Scientist: The target is a Pseudomonas CdiI immunity protein domain-containing protein: MMLKDPFLNVPFDPSLKWFIGVFDVYDREQDLGEELEKYNPNEHADREELIKNYALSLDYLSYRHKYALVEALKCCLSDKDYDFQSLFEIGEGEAASWPRSEWYNLEKPRDFLADVYQFARIIWMEDLQKASLEDPSTW

The starting design is a 68-residue minibinder: RLPASQLNYILWHLYRVAARRAKEVKDPEKREAVERLAEKLRQLRSGKIDDDTVKEAIEEVQELIESQ

Predicted structure:
């Protein structure tokens, strides 16, 4: 992909972690952690709130970056063998933590990311439509 | 003004870029410089994060990348 990272002059990596990185509260337990602890990601209404107001609050991404992320997510959702819980796994020695215990073993993690896809197509509709009129190979 | 959660994520993203780069750099002096930057980025996440902090971090990571 020729598209550059939104902040650095390196290739953009459209990892699905862009959607969940906002939930990493490591070293921010007393402000961000307390805010996000209020939401149980296994509860339907809370999951919807987390997606709309946090996962998709990526205003620093251009319409091209949003398109690349949505396409990557679509591809992963089409892969029946893709393990969506792996996005929330924290490796040994990795400086990361989630706001509540439920994040470490989500109920129906594929459905969580499917909901992210559904809301992204609504909330980012104009950005995605703008990107669809272009040829990504020219980016 | 970006929300605190997004500013924290940007620093985490920069940390991940720097940490990954440190594993790829073979020159010990350059690797040590990248490791020092990654540690600095990790420490910034524990403080009060604002837009200026994040902008400075972006510039610092970019400068390190360009010096490679």
């Amino acid at each position: 992909m020729m598209l550059k990272d939104p902040f650095l002059n390196v290739p953009f990596d459209p990892s699905l972690k862009w959607f969940i990185g906002v939930f990493d509260v490591y070293d921010r337990e007393q402000d961000l952690g307390e805010e996000l602890e209020k939401y149980n990601p296994n509860e339907h209404a809370d999951r919807e709130e987390l997606i709309k107001n946090y996962a998709l609050s990526l205003d620093y991404l251009s319409y091209r970056h949003k398109y690349a992320l949505v396409e990557a997510l679509k591809c992963c959702l089409s892969d029946k063998d893709y393990d969506f819980q792996s996005l929330f796994e924290i490796g040994e020695g990795e400086a990361a933590s989630w706001p509540r215990s439920e994040w470490y073993n989500l109920e129906k993690p594929r459905d969580f990311l499917a909901d992210v896809y559904q809301f992204a197509r609504i909330i980012w509709m104009e950005d995605l439509q703008k990107a669809s009129l272009e040829d990504p190979s020219t980016w | 003004r970006l929300p605190a959660s997004q500013l924290n994520y940007i620093l985490w993203h920069l940390y991940r870029v720097a940490a990954r780069r440190a594993k790829e750099v073979k020159d010990p002096e350059k690797r040590e410089a990248v490791e020092r930057l990654a540690e600095k980025l990790r420490q910034l996440r524990s403080g009060k994060i604002d837009d200026d902090t994040v902008k400075e971090a972006i510039e610092e990571v970019q400068e390190l990348i360009e010096s490679q």

What does the site look like?

Colleague: The target offers hydrophobic surface at Phe7, Leu8, Trp18 and Tyr60, with acidic residues including Asp24, Asp27, Glu35 and Asp59. All structures and outcomes here come from computation, not laboratory measurement.

Scientist: The first round is N8E+L14F. Binder Asn8 hydrogen-bonds to the target's Asp24 backbone and touches its Arg28 and Leu32; binder Leu14 meets target Leu8. Is affinity gained or lost?

Colleague: Much of the predicted affinity is lost, and no reliable pose emerges. Glutamate may repel target Asp24, or phenylalanine may crowd target Leu8.

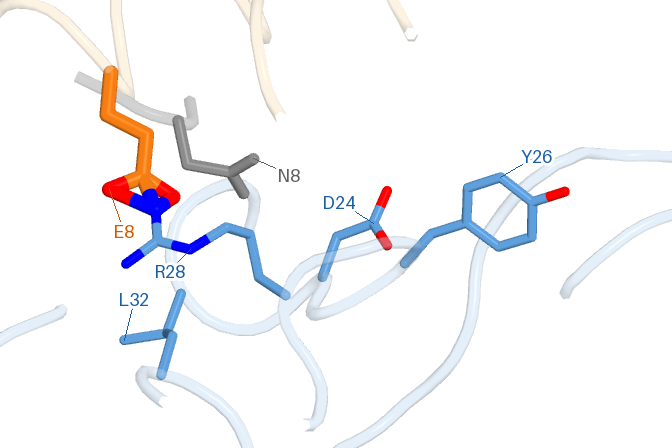
N8E by target Asp24, Arg28 and Leu32, with the old side chain gray, the new orange and target residues blue. Dashes in these pictures mark polar contacts in a single prediction; only those that persist from model to model count as bonds in the text.

Scientist: Binder Val61 and Ile65 touch target Leu8 and Val10, respectively. What happens with V61L+I65V?

Colleague: Predicted binding stays put. Leucine keeps its contact while the shorter valine only grazes its partner, suggesting some latitude in hydrophobic size.

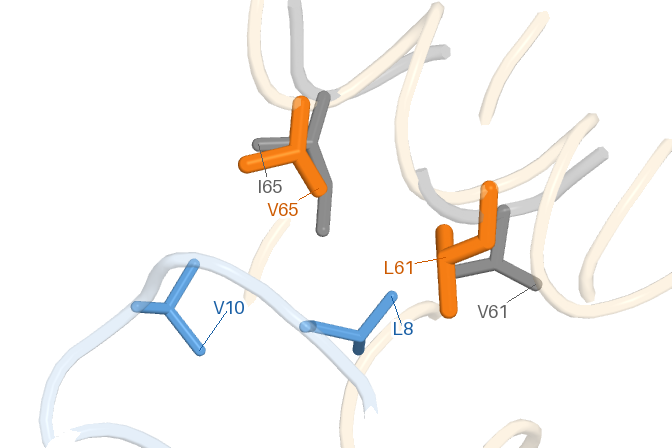
V61L+I65V by target Leu8 and Val10.

Scientist: Binder Arg45 forms a salt bridge with target Asp24. How does R45S fare?

Colleague: It is predicted to fare worse. Serine only brushes target Arg28, and the uncompensated loss of the bridge probably explains the drop.

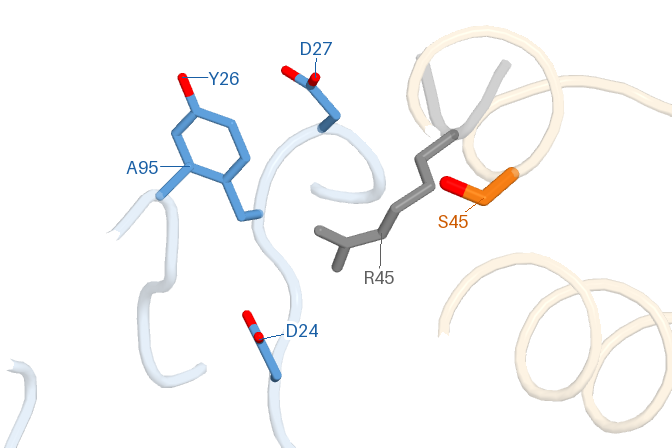
R45S by target Asp24, Tyr26 and Asp27.

Scientist: Binder Gln62 rests against target Leu8 and Asn9, hydrogen-bonding to the latter's backbone. Does the binder attach better after Q62V?

Colleague: No, it is expected to attach less well. Valine skims target Phe7 and Leu8 and cannot supply that hydrogen bond, a loss that new bonds elsewhere apparently don't offset.

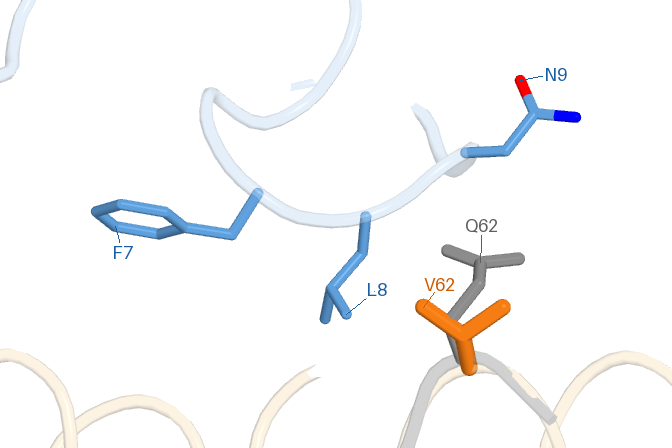
Q62V by target Phe7, Leu8 and Asn9.

Scientist: Does I10A+R45V compromise recognition? It alters the binder's bridging Arg45 and its Ile10, which lies against target Phe7 and Tyr60.

Colleague: Yes, predicted recognition suffers severely, leaving no dependable pose. Losing hydrophobic packing and a salt bridge together is a plausible cause.

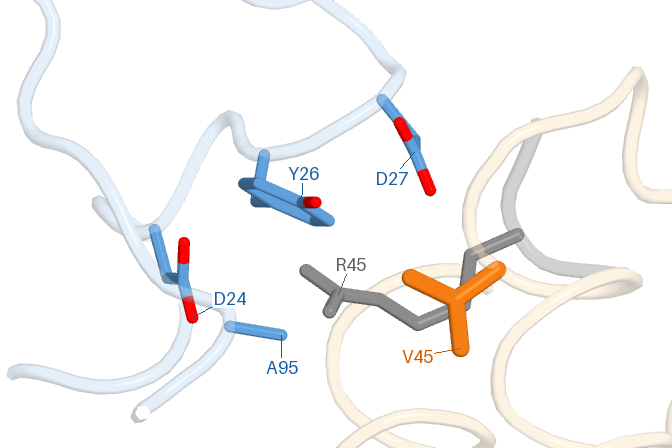
R45V by target Asp24 and Asp27, with the variant laid onto the earlier pose.

Scientist: Binder Ile58 also touches target Phe7, as binder Ile10 does. What's the verdict on I10F+I58F?

Colleague: Unfavourable, with far weaker predicted binding and uncertain placement. Two added rings may overcrowd this patch, though neither can be blamed individually.

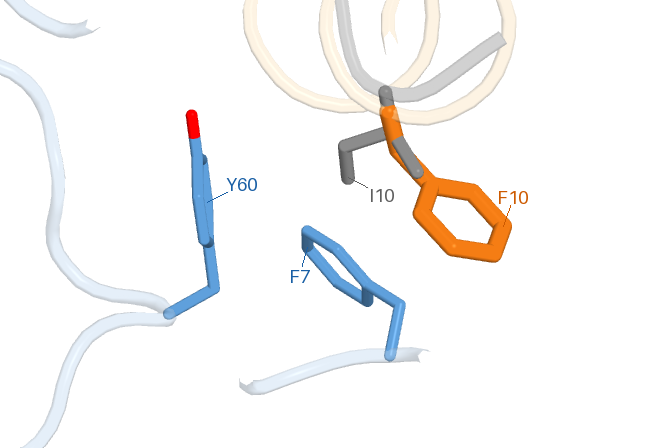
I10F by target Phe7 and Tyr60.

Scientist: Binder Tyr9 contacts target Trp18, Gly21, Val22 and Tyr60; binder Arg42 pairs with target Asp27 and touches its Ala95. Does Y9L+R42K gain or lose affinity?

Colleague: Neither, as modelled. Leucine retains target Gly21 and Tyr60, lysine retains only target Ala95, and binder Trp12 loses its hydrogen bond to target Asp24. The contacts don't explain why these losses are tolerated.

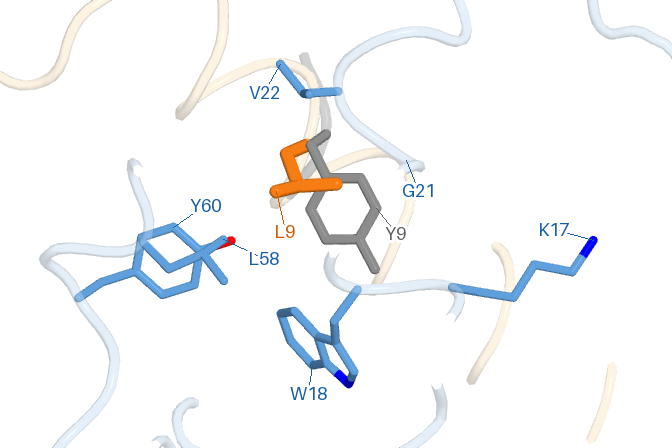
Y9L by target Trp18, Gly21, Val22 and Tyr60.

Scientist: Binder Leu2 has no consistent partner, and binder Ser5 grazes target Val22, Leu32 and Tyr54. What does L2T+S5V do?

Colleague: Computed binding holds steady. Neither new residue engages the target, and there was probably little to lose.

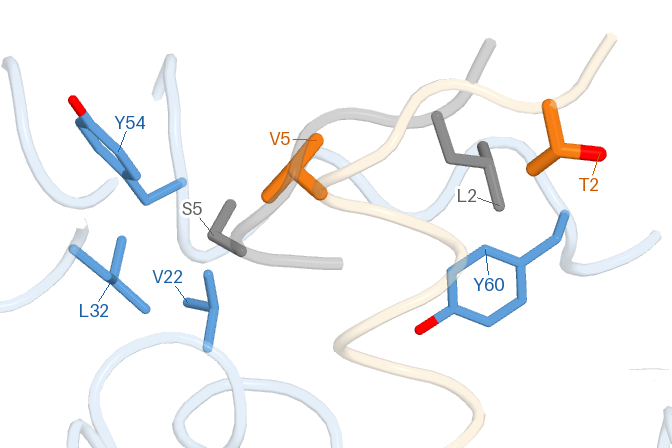
L2T+S5V by target Val22, Leu32, Tyr54 and Tyr60.

Scientist: Binder Tyr15 just reaches target Ala95. How does Y15F compare?

Colleague: It fares about equally in the prediction. Phenylalanine makes no lasting contact, so the hydroxyl seems dispensable.

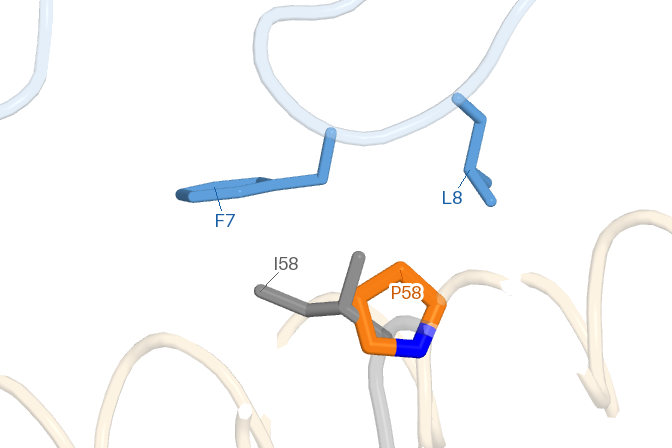
I58P by target Phe7 and Leu8.

Scientist: The round that precedes Y15F is I58P, replacing the binder isoleucine against target Phe7. Does that variant attach better than the starting design?

Colleague: No, it is predicted to attach far less well, without a settled pose. Proline lacks a backbone amide hydrogen and probably disrupts the binder's third helix, whereas Y15F leaves backbone chemistry alone.

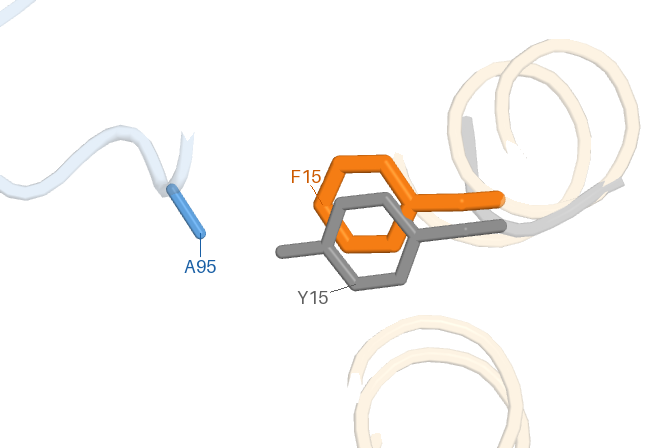
Y15F by target Ala95.

Scientist: Binder Arg20 and Gly47 lightly brush target Asp13 and Arg28, respectively. Does R20V+G47L compromise recognition?

Colleague: No, predicted recognition is unaffected. Neither replacement keeps a regular contact, suggesting those glancing touches contribute little.

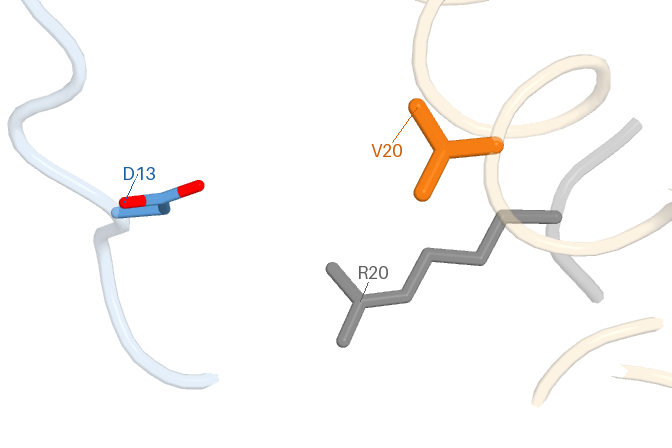
R20V by target Asp13.

Scientist: Binder His13 hydrogen-bonds to target Asp5 and nestles against its Phe7 and Trp18. Your verdict on H13W?

Colleague: Unfavourable, with weaker modelled binding. Tryptophan keeps the same partners, so those contacts don't explain it. Binder Arg16 comes near target Lys17, but whether that repulsion matters is unclear.

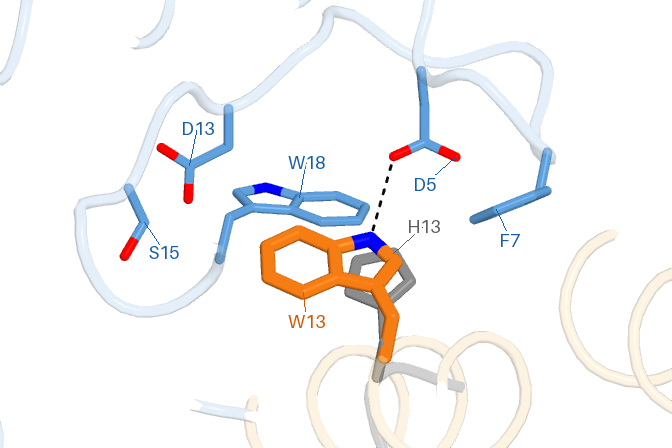
H13W by target Asp5, Phe7 and Trp18.

Scientist: Y9G removes the binder ring lying against target Trp18, Gly21, Val22 and Tyr60. Does affinity rise or fall against the start, still the best design so far?

Colleague: Predicted affinity rises greatly, and Y9G is carried forward. Glycine has no stable contact, but binder Leu2 now reaches target Tyr60, and binder Gln6 touches target Asp59 and hydrogen-bonds to its backbone. Removing the side chain may let the helix settle in a way that leucine, still bulky, does not.

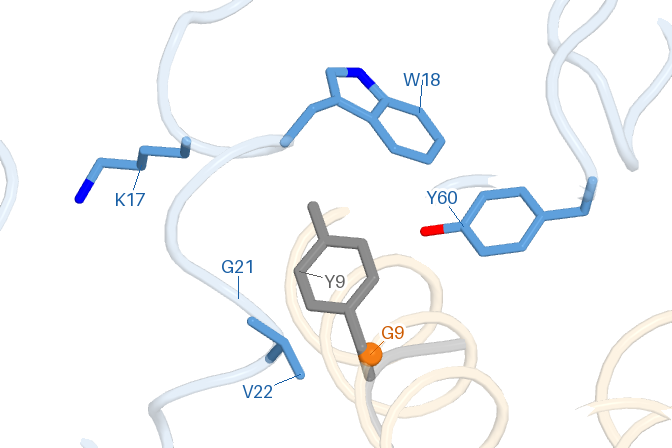
Y9G by target Trp18, Gly21, Val22 and Tyr60.

Scientist: Binder Ser46 touches target Asp27, while binder Glu66 has no regular partner. What happens on adding S46K+E66D?

Colleague: Predicted binding increases, making this the best design so far. Lysine lies against target Asp27, and the new aspartate stays unengaged. Charge attraction could explain the gain, although the replacements aren't separated. Binder Arg16 nears target Lys17 here too, so that approach seems tolerable.

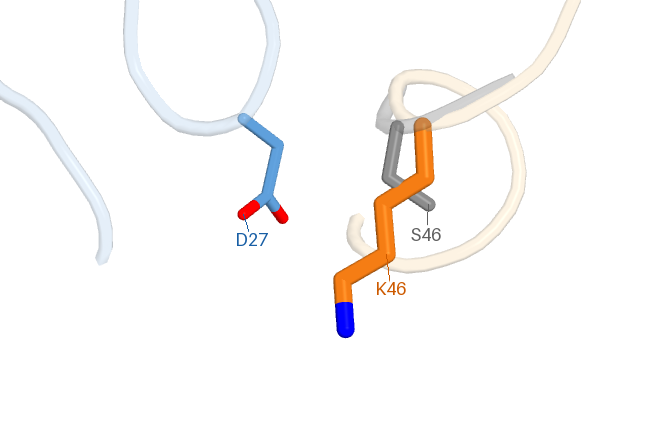
S46K by target Asp27.

Scientist: Binder Gln6 hydrogen-bonds to target Ser57 and Asp59 and touches its Tyr60; binder Val61 meets target Leu8. How does Q6E+V61R fare?

Colleague: Far worse, by prediction. Glutamate keeps some hydrogen bonds but puts negative charge beside target Asp59. Arginine still contacts target Leu8, bringing charge to a hydrophobic patch, while binder Val17 loses its contact there. Either mismatch could be responsible.

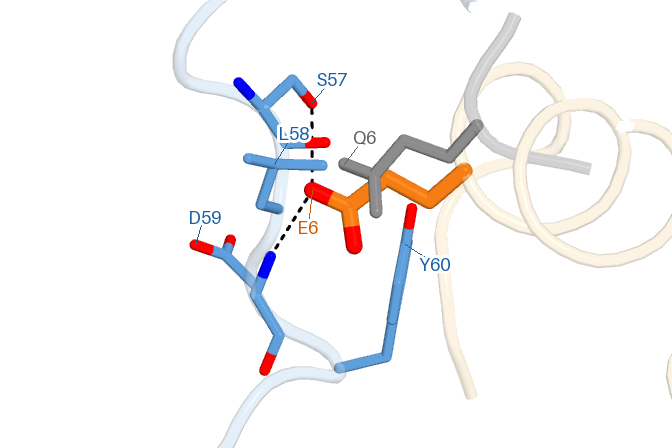
Q6E by target Ser57, Asp59 and Tyr60.

Scientist: Binder Ser5 still skims target Val22, Leu32 and Tyr54. Binder Arg45 bridges to target Asp24 and bonds to its Tyr26 backbone. Does S5R+R45M attach better?

Colleague: Yes, it is predicted to attach better, and both replacements are kept. Binder Arg5 lies against target Val22 and Tyr54, pairs with its Glu35 and hydrogen-bonds to its Asn53 backbone. Methionine only grazes target Arg28. The new arginine's contacts plausibly outweigh the lost bridge, but neither replacement is assessed alone.

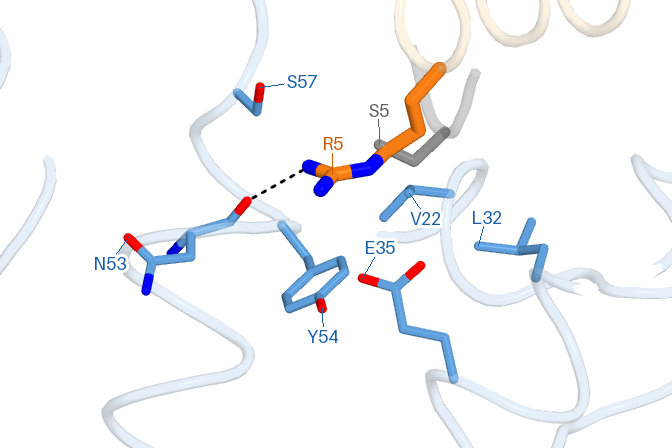
S5R by target Val22, Glu35, Asn53 and Tyr54.

Scientist: Binder Leu2 now rests on target Tyr60. Does L2H compromise recognition?

Colleague: Yes, modelled recognition weakens. Histidine merely brushes target Glu35, and binder Gln6 trades a hydrogen bond to target Asp59 for one to its Ser57 backbone. Losing leucine's hydrophobic contact is the likely cost.

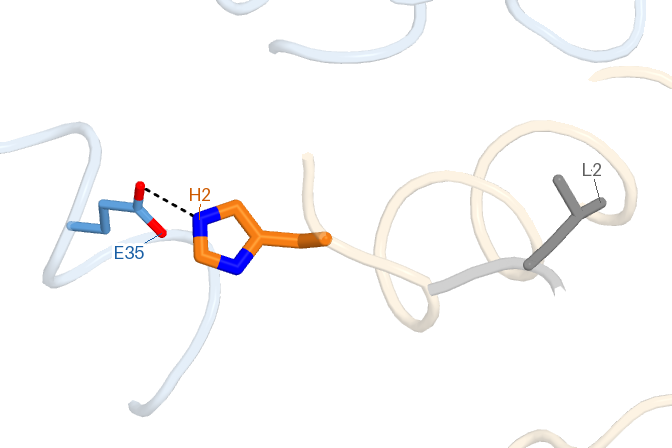
L2H by target Glu35, with the old binder laid onto the new pose.

Scientist: Binder Asn8 now touches and hydrogen-bonds to target Arg28; binder Lys26 has no steady partner. What's the verdict on N8L+K26T?

Colleague: Neutral, with predicted binding unchanged, so neither is kept. Leucine still touches target Arg28, suggesting the hydrogen bond is expendable.

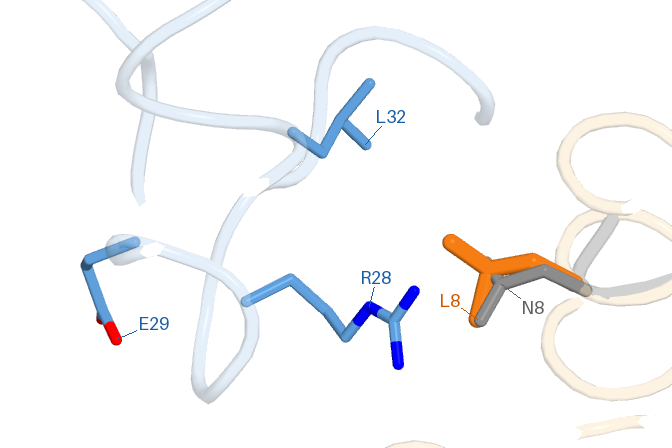
N8L by target Arg28, Glu29 and Leu32.

Scientist: Which design is best overall?

Colleague: S5R+Y9G+R45M+S46K+E66D has a confidently modelled interface and is predicted to bind far better than the start: RLPARQLNGILWHLYRVAARRAKEVKDPEKREAVERLAEKLRQLMKGKIDDDTVKEAIEEVQELIDSQ

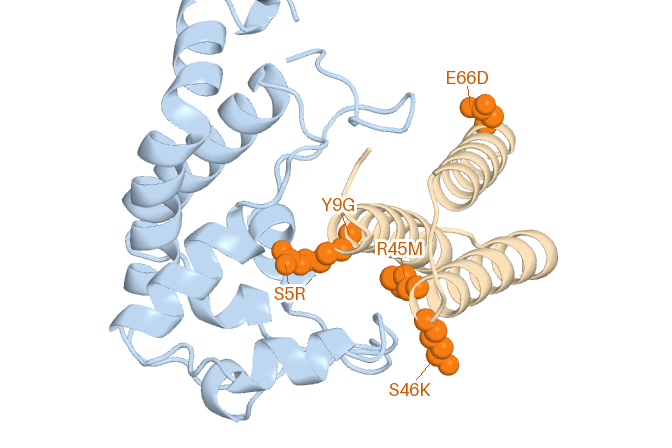
The final complex, with the target pale blue, the binder pale orange and changed side chains as orange spheres.

Scientist: What does this target want from a binder?

Colleague: The predictions favour aliphatic side chains on the target's Phe7, Leu8 and Tyr60, supplied by binder Leu2, Ile10, Leu14, Val17, Ile58 and Val61. They favour hydrogen-bonding groups at binder Gln6, His13 and Gln62, and glycine at position 9, the clearest single gain. Positive charge appears to suit the acidic residues: in the final model, binder Arg5 pairs with target Glu35, and binder Arg42 and Lys46 with target Asp27.

They disfavour proline at binder position 58, tryptophan at 13, histidine at 2, valine at 62, and giving up the Arg45 bridge without compensation. Paired replacements also warn, less specifically, against glutamate near the target's acids and against extra rings or charge on its hydrophobic patch.